Designing a nanobody against a SprT-like domain

How can a binder grip a mostly helical surface where greasy side chains lie among polar and charged ones? It must cover the nonpolar patches without crowding them, while giving buried polar groups partners to replace the water they lose. Here the target is a SprT-like domain-containing protein from Candidatus Falkowbacteria, and the binder is a nanobody. All structures and outcomes below are computed, and none has been checked by experiment.

Target sequence: MPQINTQQIESHEIIVQNICNYACRILKYPNLKIKIMRRREAVKRGRGYIMGHTKIGGNIITLDIYTARLRKPKKISSILSVLAHEIAHHQKPPYRQWYLGRWIVRQHFPRFYKQVTKNLEKMKDNEMIGKYFK

Starting nanobody: EVQLVESGGGLVQPGGSLRLSCAASGRTSSLFVMGWFRQAPGQEREFVALISWIIDRTDYSDSAKGRFTISRDNAKNTVYLQMNSLKPEDTGVYFCAAVGVGSTGFNYWGQGTQVTVSS

Co-folded model of the target and the binder:
């Protein structure tokens, strides 16, 4: 029985919690809490999968840290990329817009995506976290 | 290169206490988690406790909660495991381990220190 698989699974969650919480500090959001999706199977949405989510106005970011089909540990860089996106929701929050005769809520807009890019650049430039991106 | 050296193991009676130390040397600035694993003869290595060097976080196995306390001394690059209320099932070799930057797991290991809980 290979001990590496059991140890790797425990290590993966530990590493993700440490690295993602540190990334939140680097991006000046140290009070955000990282929650792991604890599911046997990935959650589908359309033709893709939910990789993470956050409640606007809350302080929790929930991440799926396992691959969609085989539920193996995801690359840390992939998890950090999702985190950069979810932190951006707190940095560039949704806004209401009058559109075609009604009020709608915009969550993903140009300034939001620019913020995601900035978050990723800060992560890649950090001496500790950046190592995971190559 | 990081080297981990454990100390503080020994023989103790049930109900007793021991304090394990793990001194890290070398490029210790690249470490972000250190912790303890243990292994009894013929068994798989199991997690005991860990502490982060980069955030305020500790984690314990179910068997360690309430009896063991992990702590660190930044000035000495040393991590401690205070083990109280020891039981015979705590017997084994205790390994210090660390996670370095860029790693996906514990990639540094000490040589281990023997803990024996017996009357």
């Amino acid at each position: 029985m290979p001990q590496i698989n059991t140890q790797q699974i425990e290590s993966h969650e530990i590493i993700v919690q440490n690295i993602c919480n540190y990334a939140c500090r680097i991006l000046k959001y140290p009070n955000l809490k990282i929650k792991i999706m604890r599911r046997r199977e990935a959650v589908k949405r359309g033709r893709g999968y939910i990789m993470g989510h956050t409640k606007i106005g809350g302080n929790i970011i929930t991440l799926d840290i396992y691959t969609a089909r085989l539920r193996k540990p995801k690359k840390i860089s992939s998890i950090l990329s999702v985190l950069a996106h979810e932190i951006a929701h707190h940095q560039k929050p949704p806004y209401r817009q009058w559109y075609l005769g009604r009020w709608i809520v915009r969550q993903h807009f140009p300034r939001f995506y620019k913020q995601v890019t900035k978050n990723l650049e800060k992560m890649k430039d950090n001496e500790m976290i950046g190592k995971y991106f190559k | 290169e990081v080297q981990l050296v454990e100390s503080g193991g020994g023989l103790v009676q049930p109900g007793g206490s021991l304090r394990l130390s793990c001194a890290a040397s070398g490029r210790t600035s690249s470490l972000f988690v250190m912790g303890w694993f243990r292994q009894a003869p013929g068994q798989e290595r199991e997690f005991v406790a860990l502490i982060s060097w980069i955030i305020d976080r500790t984690d314990y196995s179910d068997s360690a909660k309430g009896r063991f306390t992990i702590s660190r001394d930044n000035a000495k690059n040393t991590v401690y495991l205070q083990m109280n209320s020891l039981k015979p099932e705590d017997t084994g070799v205790y390994f210090c381990a660390a996670v370095g930057v860029g790693s996906t797991g514990f990639n540094y290991w000490g040589q281990g220190t023997q803990v024996t809980v017996s009357s």

Residues are numbered sequentially along each chain, not by an antibody scheme. Mutations are always in the nanobody, whose binding loops are CDR1, CDR2 and CDR3. Each variant is compared with the template, the best design so far.

1. What does p.Gly102Trp, a large ring added to CDR3, do? Prediction: the variant comes out far behind. Gly102 only grazes the target's Lys131 and Tyr132, and with tryptophan the nanobody cannot be placed reliably. The loop may lack room for the ring, or may need a backbone shape that glycine adopts easily.

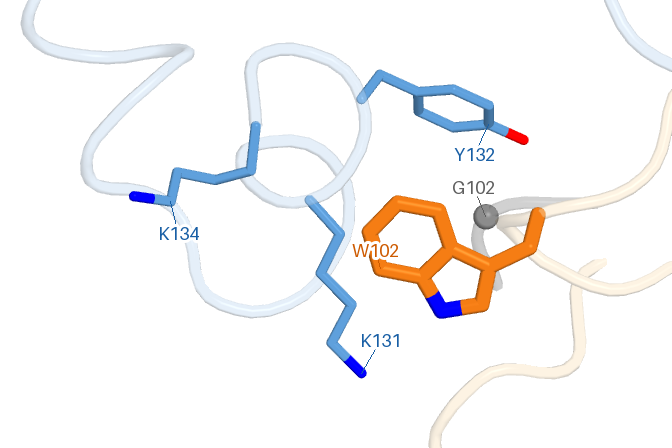
The p.Gly102Trp site with target Lys131, Tyr132 and Lys134, showing the old side chain in gray, the new one in orange and target residues in blue. Only one of the repeated predictions is pictured each time, with dashes for its possible hydrogen bonds; the text counts only contacts that most of the models share.

2. How does p.Arg57Lys, which keeps a positive charge in CDR2, fare? Prediction: it is expected to hurt. Arg57 rests against the target's Gln17, whereas lysine merely brushes Asn21, and the binder's Phe32 loses contact with target Ile15. Charge alone seems insufficient, perhaps because arginine's broad, flat tip covers glutamine better.

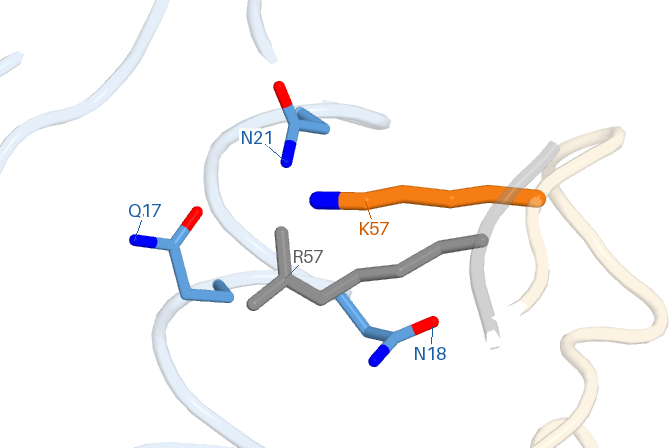
Close-up of p.Arg57Lys with target Gln17, Asn18 and Asn21.

3. What follows from p.Ser52Ala, the removal of a CDR2 hydroxyl? Prediction: binding is greatly impaired. Ser52 forms a hydrogen bond with the target's Asn18, and the alanine variant finds no dependable binding position. Several binder side chains surround Asn18, so losing the hydroxyl probably leaves a sheltered amide short of a partner.

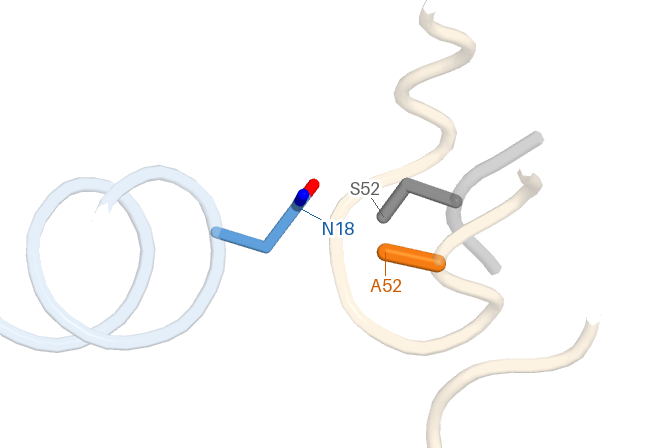
Close-up of p.Ser52Ala with target Asn18.

4. What is the effect of p.Phe32Asn in CDR1? Prediction: the variant falls far behind. Phe32 lies against the target's Ile15, Asn18, Ile19 and Met128, a largely nonpolar patch. With asparagine, the modelled complex becomes uncertain. A small, polar amide is likely a poor cover for these greasy side chains.

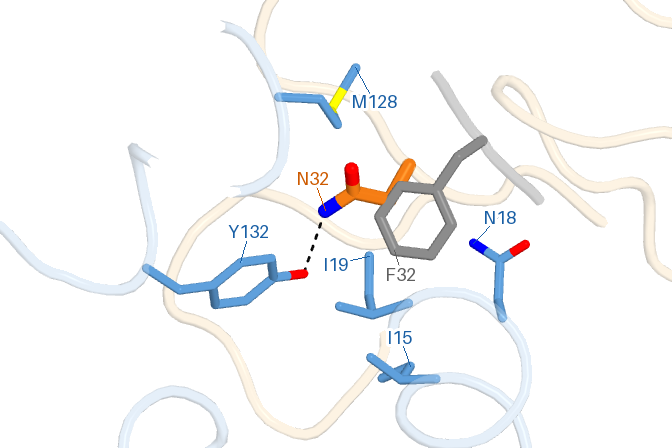
Close-up of p.Phe32Asn with target Ile15, Asn18, Ile19, Met128 and Tyr132.

5. How do p.Ser103Pro and p.Gly105Tyr fare together in CDR3? Prediction: the pair is expected to hurt badly. In the template, the backbone of Ser103 hydrogen-bonds to target Tyr132, and Gly105 skims target Ser11 and Ile15. The variant has no trustworthy placement. Proline restricts the backbone and removes its amide hydrogen, while tyrosine adds bulk, so either could be responsible.

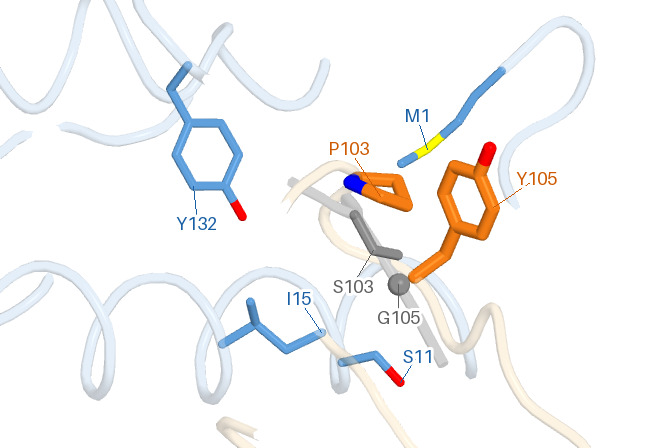
Close-up of p.Ser103Pro and p.Gly105Tyr with target Met1, Ser11, Ile15 and Tyr132.

6. What about p.Phe32Tyr in CDR1 with p.Arg57Ser in CDR2? Prediction: this variant comes out behind. Its position on the target is too uncertain for new contacts to be read. Tyrosine could push a hydroxyl into the patch around target Ile19, and serine is probably too short to replace arginine against target Gln17. Their shares cannot be separated.

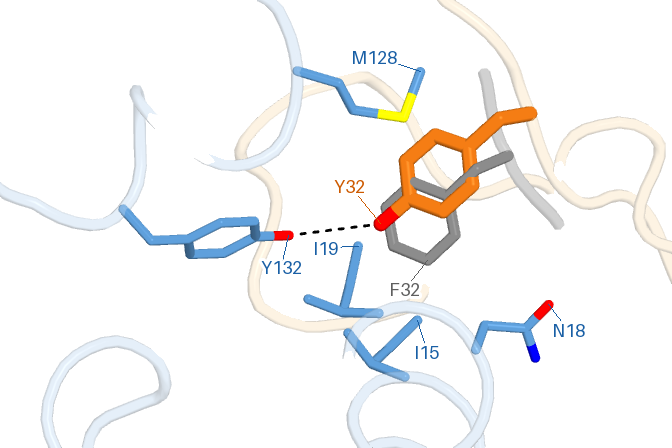
Close-up of p.Phe32Tyr with target Ile15, Asn18, Ile19, Met128 and Tyr132.

7. What does p.Val101Leu, a slightly longer nonpolar side chain in CDR3, do? Prediction: it impairs binding. Val101 meets both Met128 and Lys131 of the target, but leucine keeps only Met128. A compact side chain that branches close to the backbone may fit this spot better.

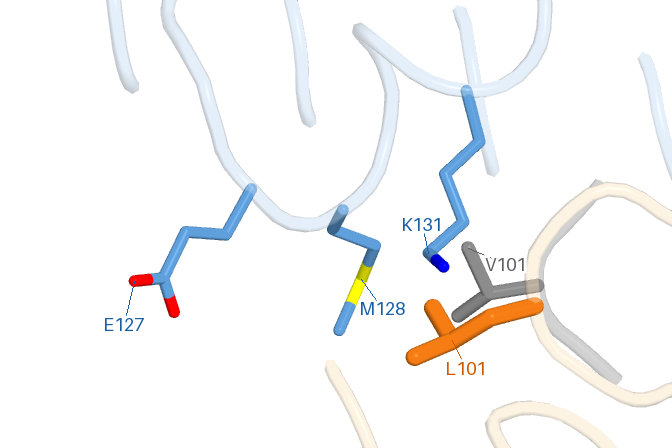
Close-up of p.Val101Leu with target Glu127, Met128 and Lys131.

8. How does the template respond to p.Phe32Arg with p.Ser103Asn? Prediction: the variant comes out far behind. No reliable complex emerges to replace the one in which Phe32 covers the nonpolar patch and Ser103 bonds to target Tyr132. Burying a charge among isoleucines and methionine would be costly, which fits variant 4, although Asn103 may contribute.

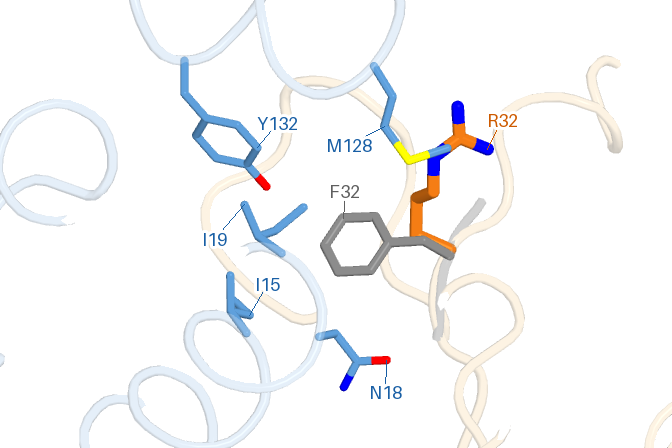
The p.Phe32Arg site, with the variant laid onto the earlier design's pose, beside target Ile15, Asn18, Ile19, Met128 and Tyr132.

9. What happens when CDR3 receives p.Gly100Pro and p.Gly105Tyr? Prediction: the combination is expected to hurt. Pro100, like glycine, only grazes target Tyr132. Tyr105 leaves the light contact with Ser11 and Ile15 for the target's Gln3, Ile4 and Asn5, and the nanobody shifts. The binder's Arg57 gains a salt bridge to Glu13, its Ile55 reaches Gln17 and its Trp109 reaches Met1. Meanwhile, binder Val33 loses Asn18, and binder Ile54 loses Tyr22 and Met128. The new contacts apparently fail to repay the loss of central ones.

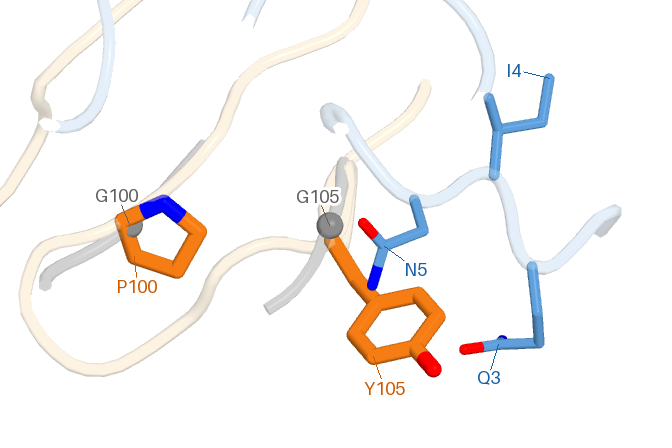
Close-up of p.Gly100Pro and p.Gly105Tyr, with the old binder laid onto the new pose, beside target Gln3, Ile4 and Asn5.

10. What is the effect of p.Phe32Ile in CDR1? Prediction: it improves binding, and this variant becomes the template. Ile32 keeps the target's Asn18 and Ile19 but gives up Ile15 and Met128. Elsewhere in the binder, Val101 gains contact with Tyr132, while Ile54 loses Met128, Phe106 loses Ser11, and Ser103 loses its backbone bond to Tyr132. With so much lost, the contacts do not explain the gain. The variants at position 32 suggest that it needs nonpolar character but not a ring.

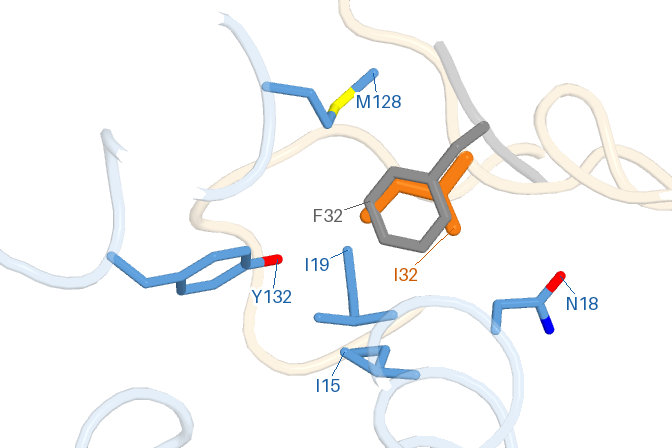
Close-up of p.Phe32Ile with target Ile15, Asn18, Ile19, Met128 and Tyr132.

11. How do p.Val33Leu in CDR1 and p.Ser103Tyr in CDR3 fare on this template? Prediction: they come out far behind. Leu33 adds target Ile15 to valine's contacts with Ile14 and Asn18. Tyr103 makes a backbone hydrogen bond to target Tyr132, where serine only brushed Ile15, and binder Ile54 regains Met128. However, binder Ile32 loses Asn18 and binder Phe106 loses Ile14. The larger side chains may be displacing their neighbours.

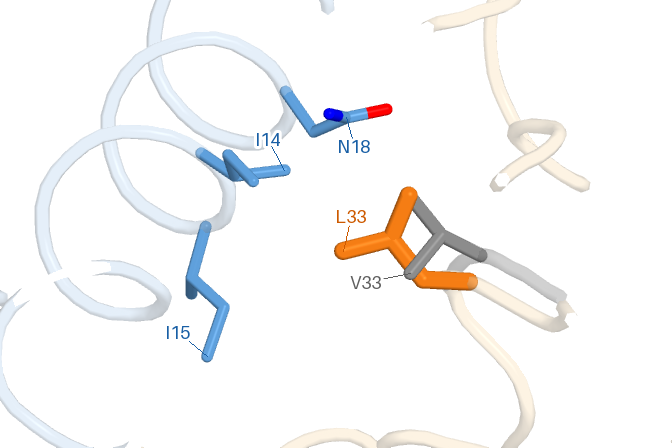
Close-up of p.Val33Leu with target Ile14, Ile15 and Asn18.

12. What does p.Ser103Tyr do alone? Prediction: it is expected to hurt. The backbone bond to target Tyr132 appears again, but the nanobody shifts, its Val101 losing Tyr132 and its Phe106 losing Ile14. A backbone bond does not require an aromatic side chain, and accommodating this one seems to cost nonpolar contact.

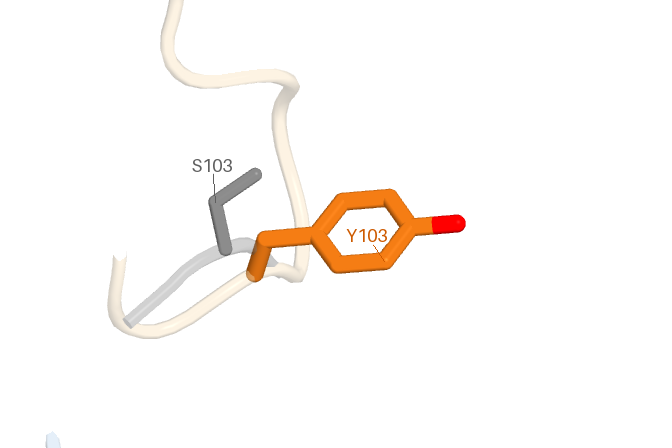
Close-up of p.Ser103Tyr, with no target residue near enough to be drawn.

13. What follows from p.Gly100Arg, a long, charged side chain in CDR3? Prediction: the variant comes out about level, and the template stays. Neither glycine nor arginine holds a steady contact with the target here, although binder Ile55 loses its contact with target Arg25. The new side chain probably points into solvent.

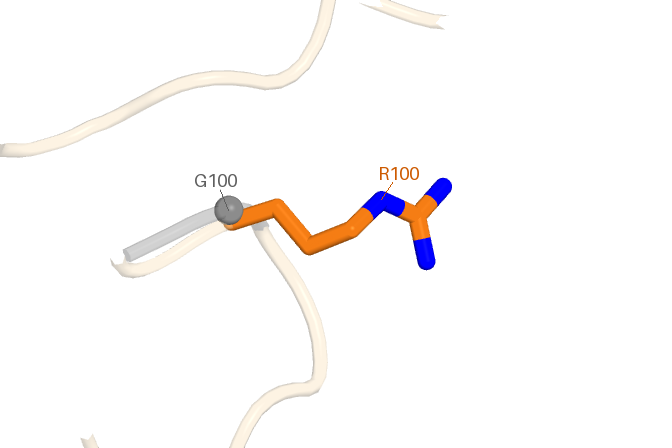
Close-up of p.Gly100Arg, with no target residue near enough to be drawn.

14. What happens when p.Ser103Tyr is paired with p.Thr104Asp? Prediction: the pair impairs binding. Tyr103 again bonds through its backbone to target Tyr132. Thr104 lightly touches the target's Gln8, Ser11 and Ile15, whereas Asp104 lies against Ile76, a nonpolar partner with little to offer a carboxylate. The nanobody shifts, and its Ile55 loses target Arg25. Since tyrosine alone also falls behind, aspartate's own effect is unclear.

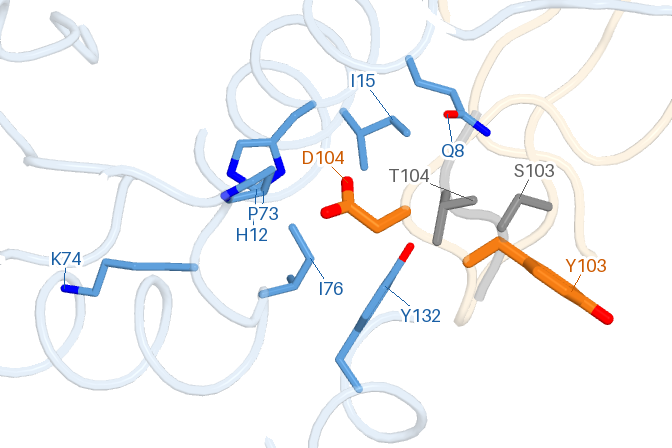
Close-up of p.Ser103Tyr and p.Thr104Asp with target Gln8, His12, Ile15, Ile76 and Tyr132.

15. How does p.Leu31Val in CDR1 fare with p.Ser52Lys in CDR2? Prediction: the variant lands far behind. Leu31 only skims target Met128, while Ser52 supplies the hydrogen bond to target Asn18, and without them the complex is poorly defined. Variant 3 makes position 52 the likelier cause, as lysine seems too long to stand in for serine, but valine is not tested alone.

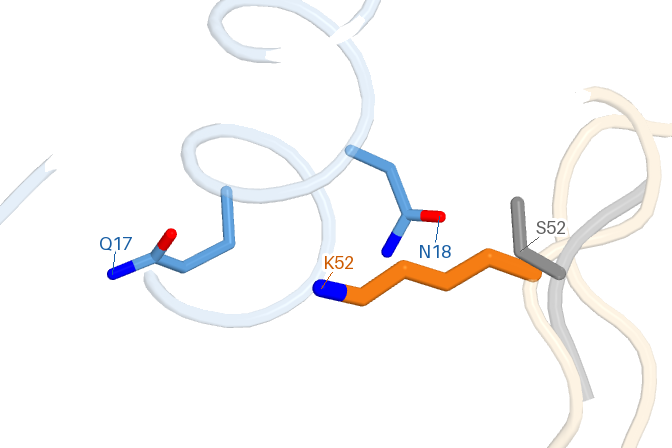
The p.Ser52Lys site, with the variant laid onto the earlier design's pose, beside target Gln17 and Asn18.

16. What does p.Val33Leu do alone? Prediction: it comes out behind. As in variant 11, leucine reaches target Ile15 as well as Ile14 and Asn18, while binder Ile32 loses Asn18 and binder Phe106 loses Ile14. The extra carbon may hold these neighbours off the helix. Both mutations of variant 11 are thus unfavorable separately, and more so together.

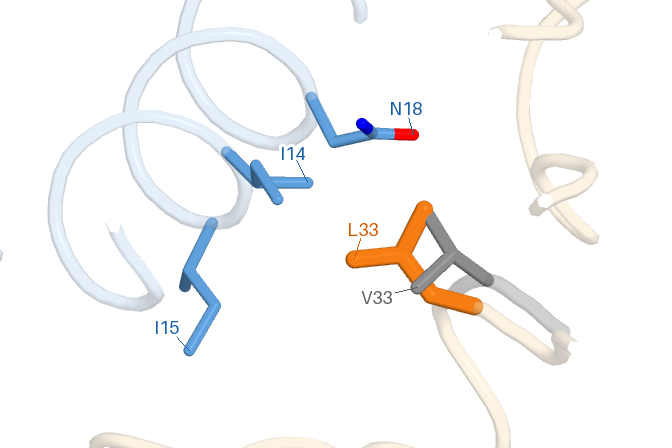
Close-up of p.Val33Leu with target Ile14, Ile15 and Asn18.

17. What is the effect of p.Phe106Leu in CDR3? Prediction: it is expected to hurt greatly. Phe106 sits against the target's Ile14, whereas leucine makes only a glancing contact with Ser11. Unlike position 32, this position appears to need the ring's reach and breadth.

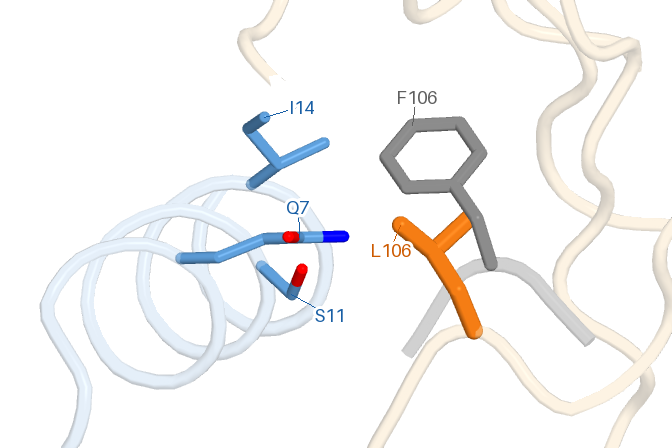
Close-up of p.Phe106Leu with target Gln7, Ser11 and Ile14.

18. How do p.Ser29Thr in CDR1 and p.Val101Thr in CDR3 fare together? Prediction: they come out ahead, and both are kept. Thr29, like serine, just brushes target Met128. Thr101 retains valine's contacts with target Met128 and Lys131, gives up Tyr132, and adds a hydrogen bond to the backbone of Met128. Binder Ile32 now meets Tyr132, binder Ser103 recovers its backbone bond to that residue, and binder Phe106 returns to Ser11. Threonine offers valine's shape with a hydroxyl, a plausible source of the gain, but neither mutation is isolated.

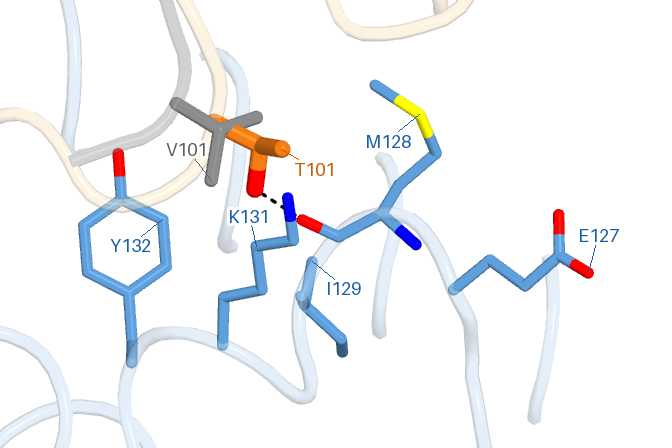
Close-up of p.Val101Thr with target Glu127, Met128, Ile129, Lys131 and Tyr132.

Variant 18 is the best design overall, carrying p.Ser29Thr, p.Phe32Ile and p.Val101Thr. It comes out far ahead of the starting nanobody in the prediction, and its modelled interface is moderately confident.

Final nanobody: EVQLVESGGGLVQPGGSLRLSCAASGRTTSLIVMGWFRQAPGQEREFVALISWIIDRTDYSDSAKGRFTISRDNAKNTVYLQMNSLKPEDTGVYFCAAVGTGSTGFNYWGQGTQVTVSS

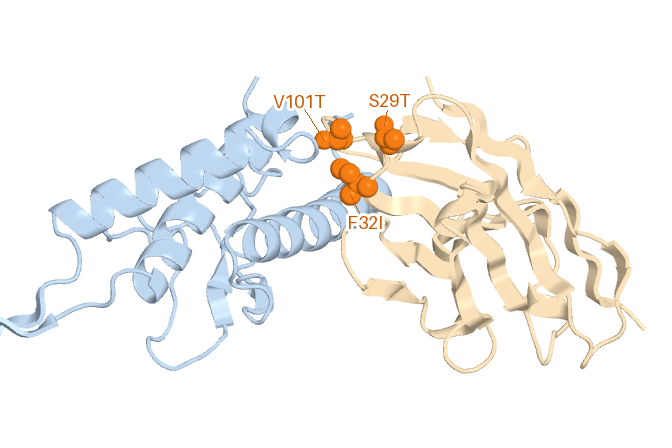
The whole final complex, with the target in pale blue, the binder in pale orange and the side chains that differ from the start as orange spheres.

What, then, does this target want? Around its Asn18, the predictions favor a small hydrogen-bonding serine at binder position 52, with compact nonpolar side chains nearby: Ile32 against target Ile19 and Tyr132, and Val33 against target Ile14. They also prefer arginine at 57, beside target Gln17, and phenylalanine at 106, beside target Ser11. The binder's Leu50, Ile54, Ile55 and Val99 cover more of the same helix, though they are never varied.

At the target's Met128 and Lys131, the predictions favor a short, branched residue at binder position 101, with threonine in the best design. Small residues at 102 and 103 suit the next stretch, where the binder's backbone hydrogen-bonds to target Tyr132. The predictions argue against polar or charged groups at 32, loss of Ser52, a smaller side chain at 106, and extra bulk at 33 or from 101 to 103, even when that bulk brings a new contact.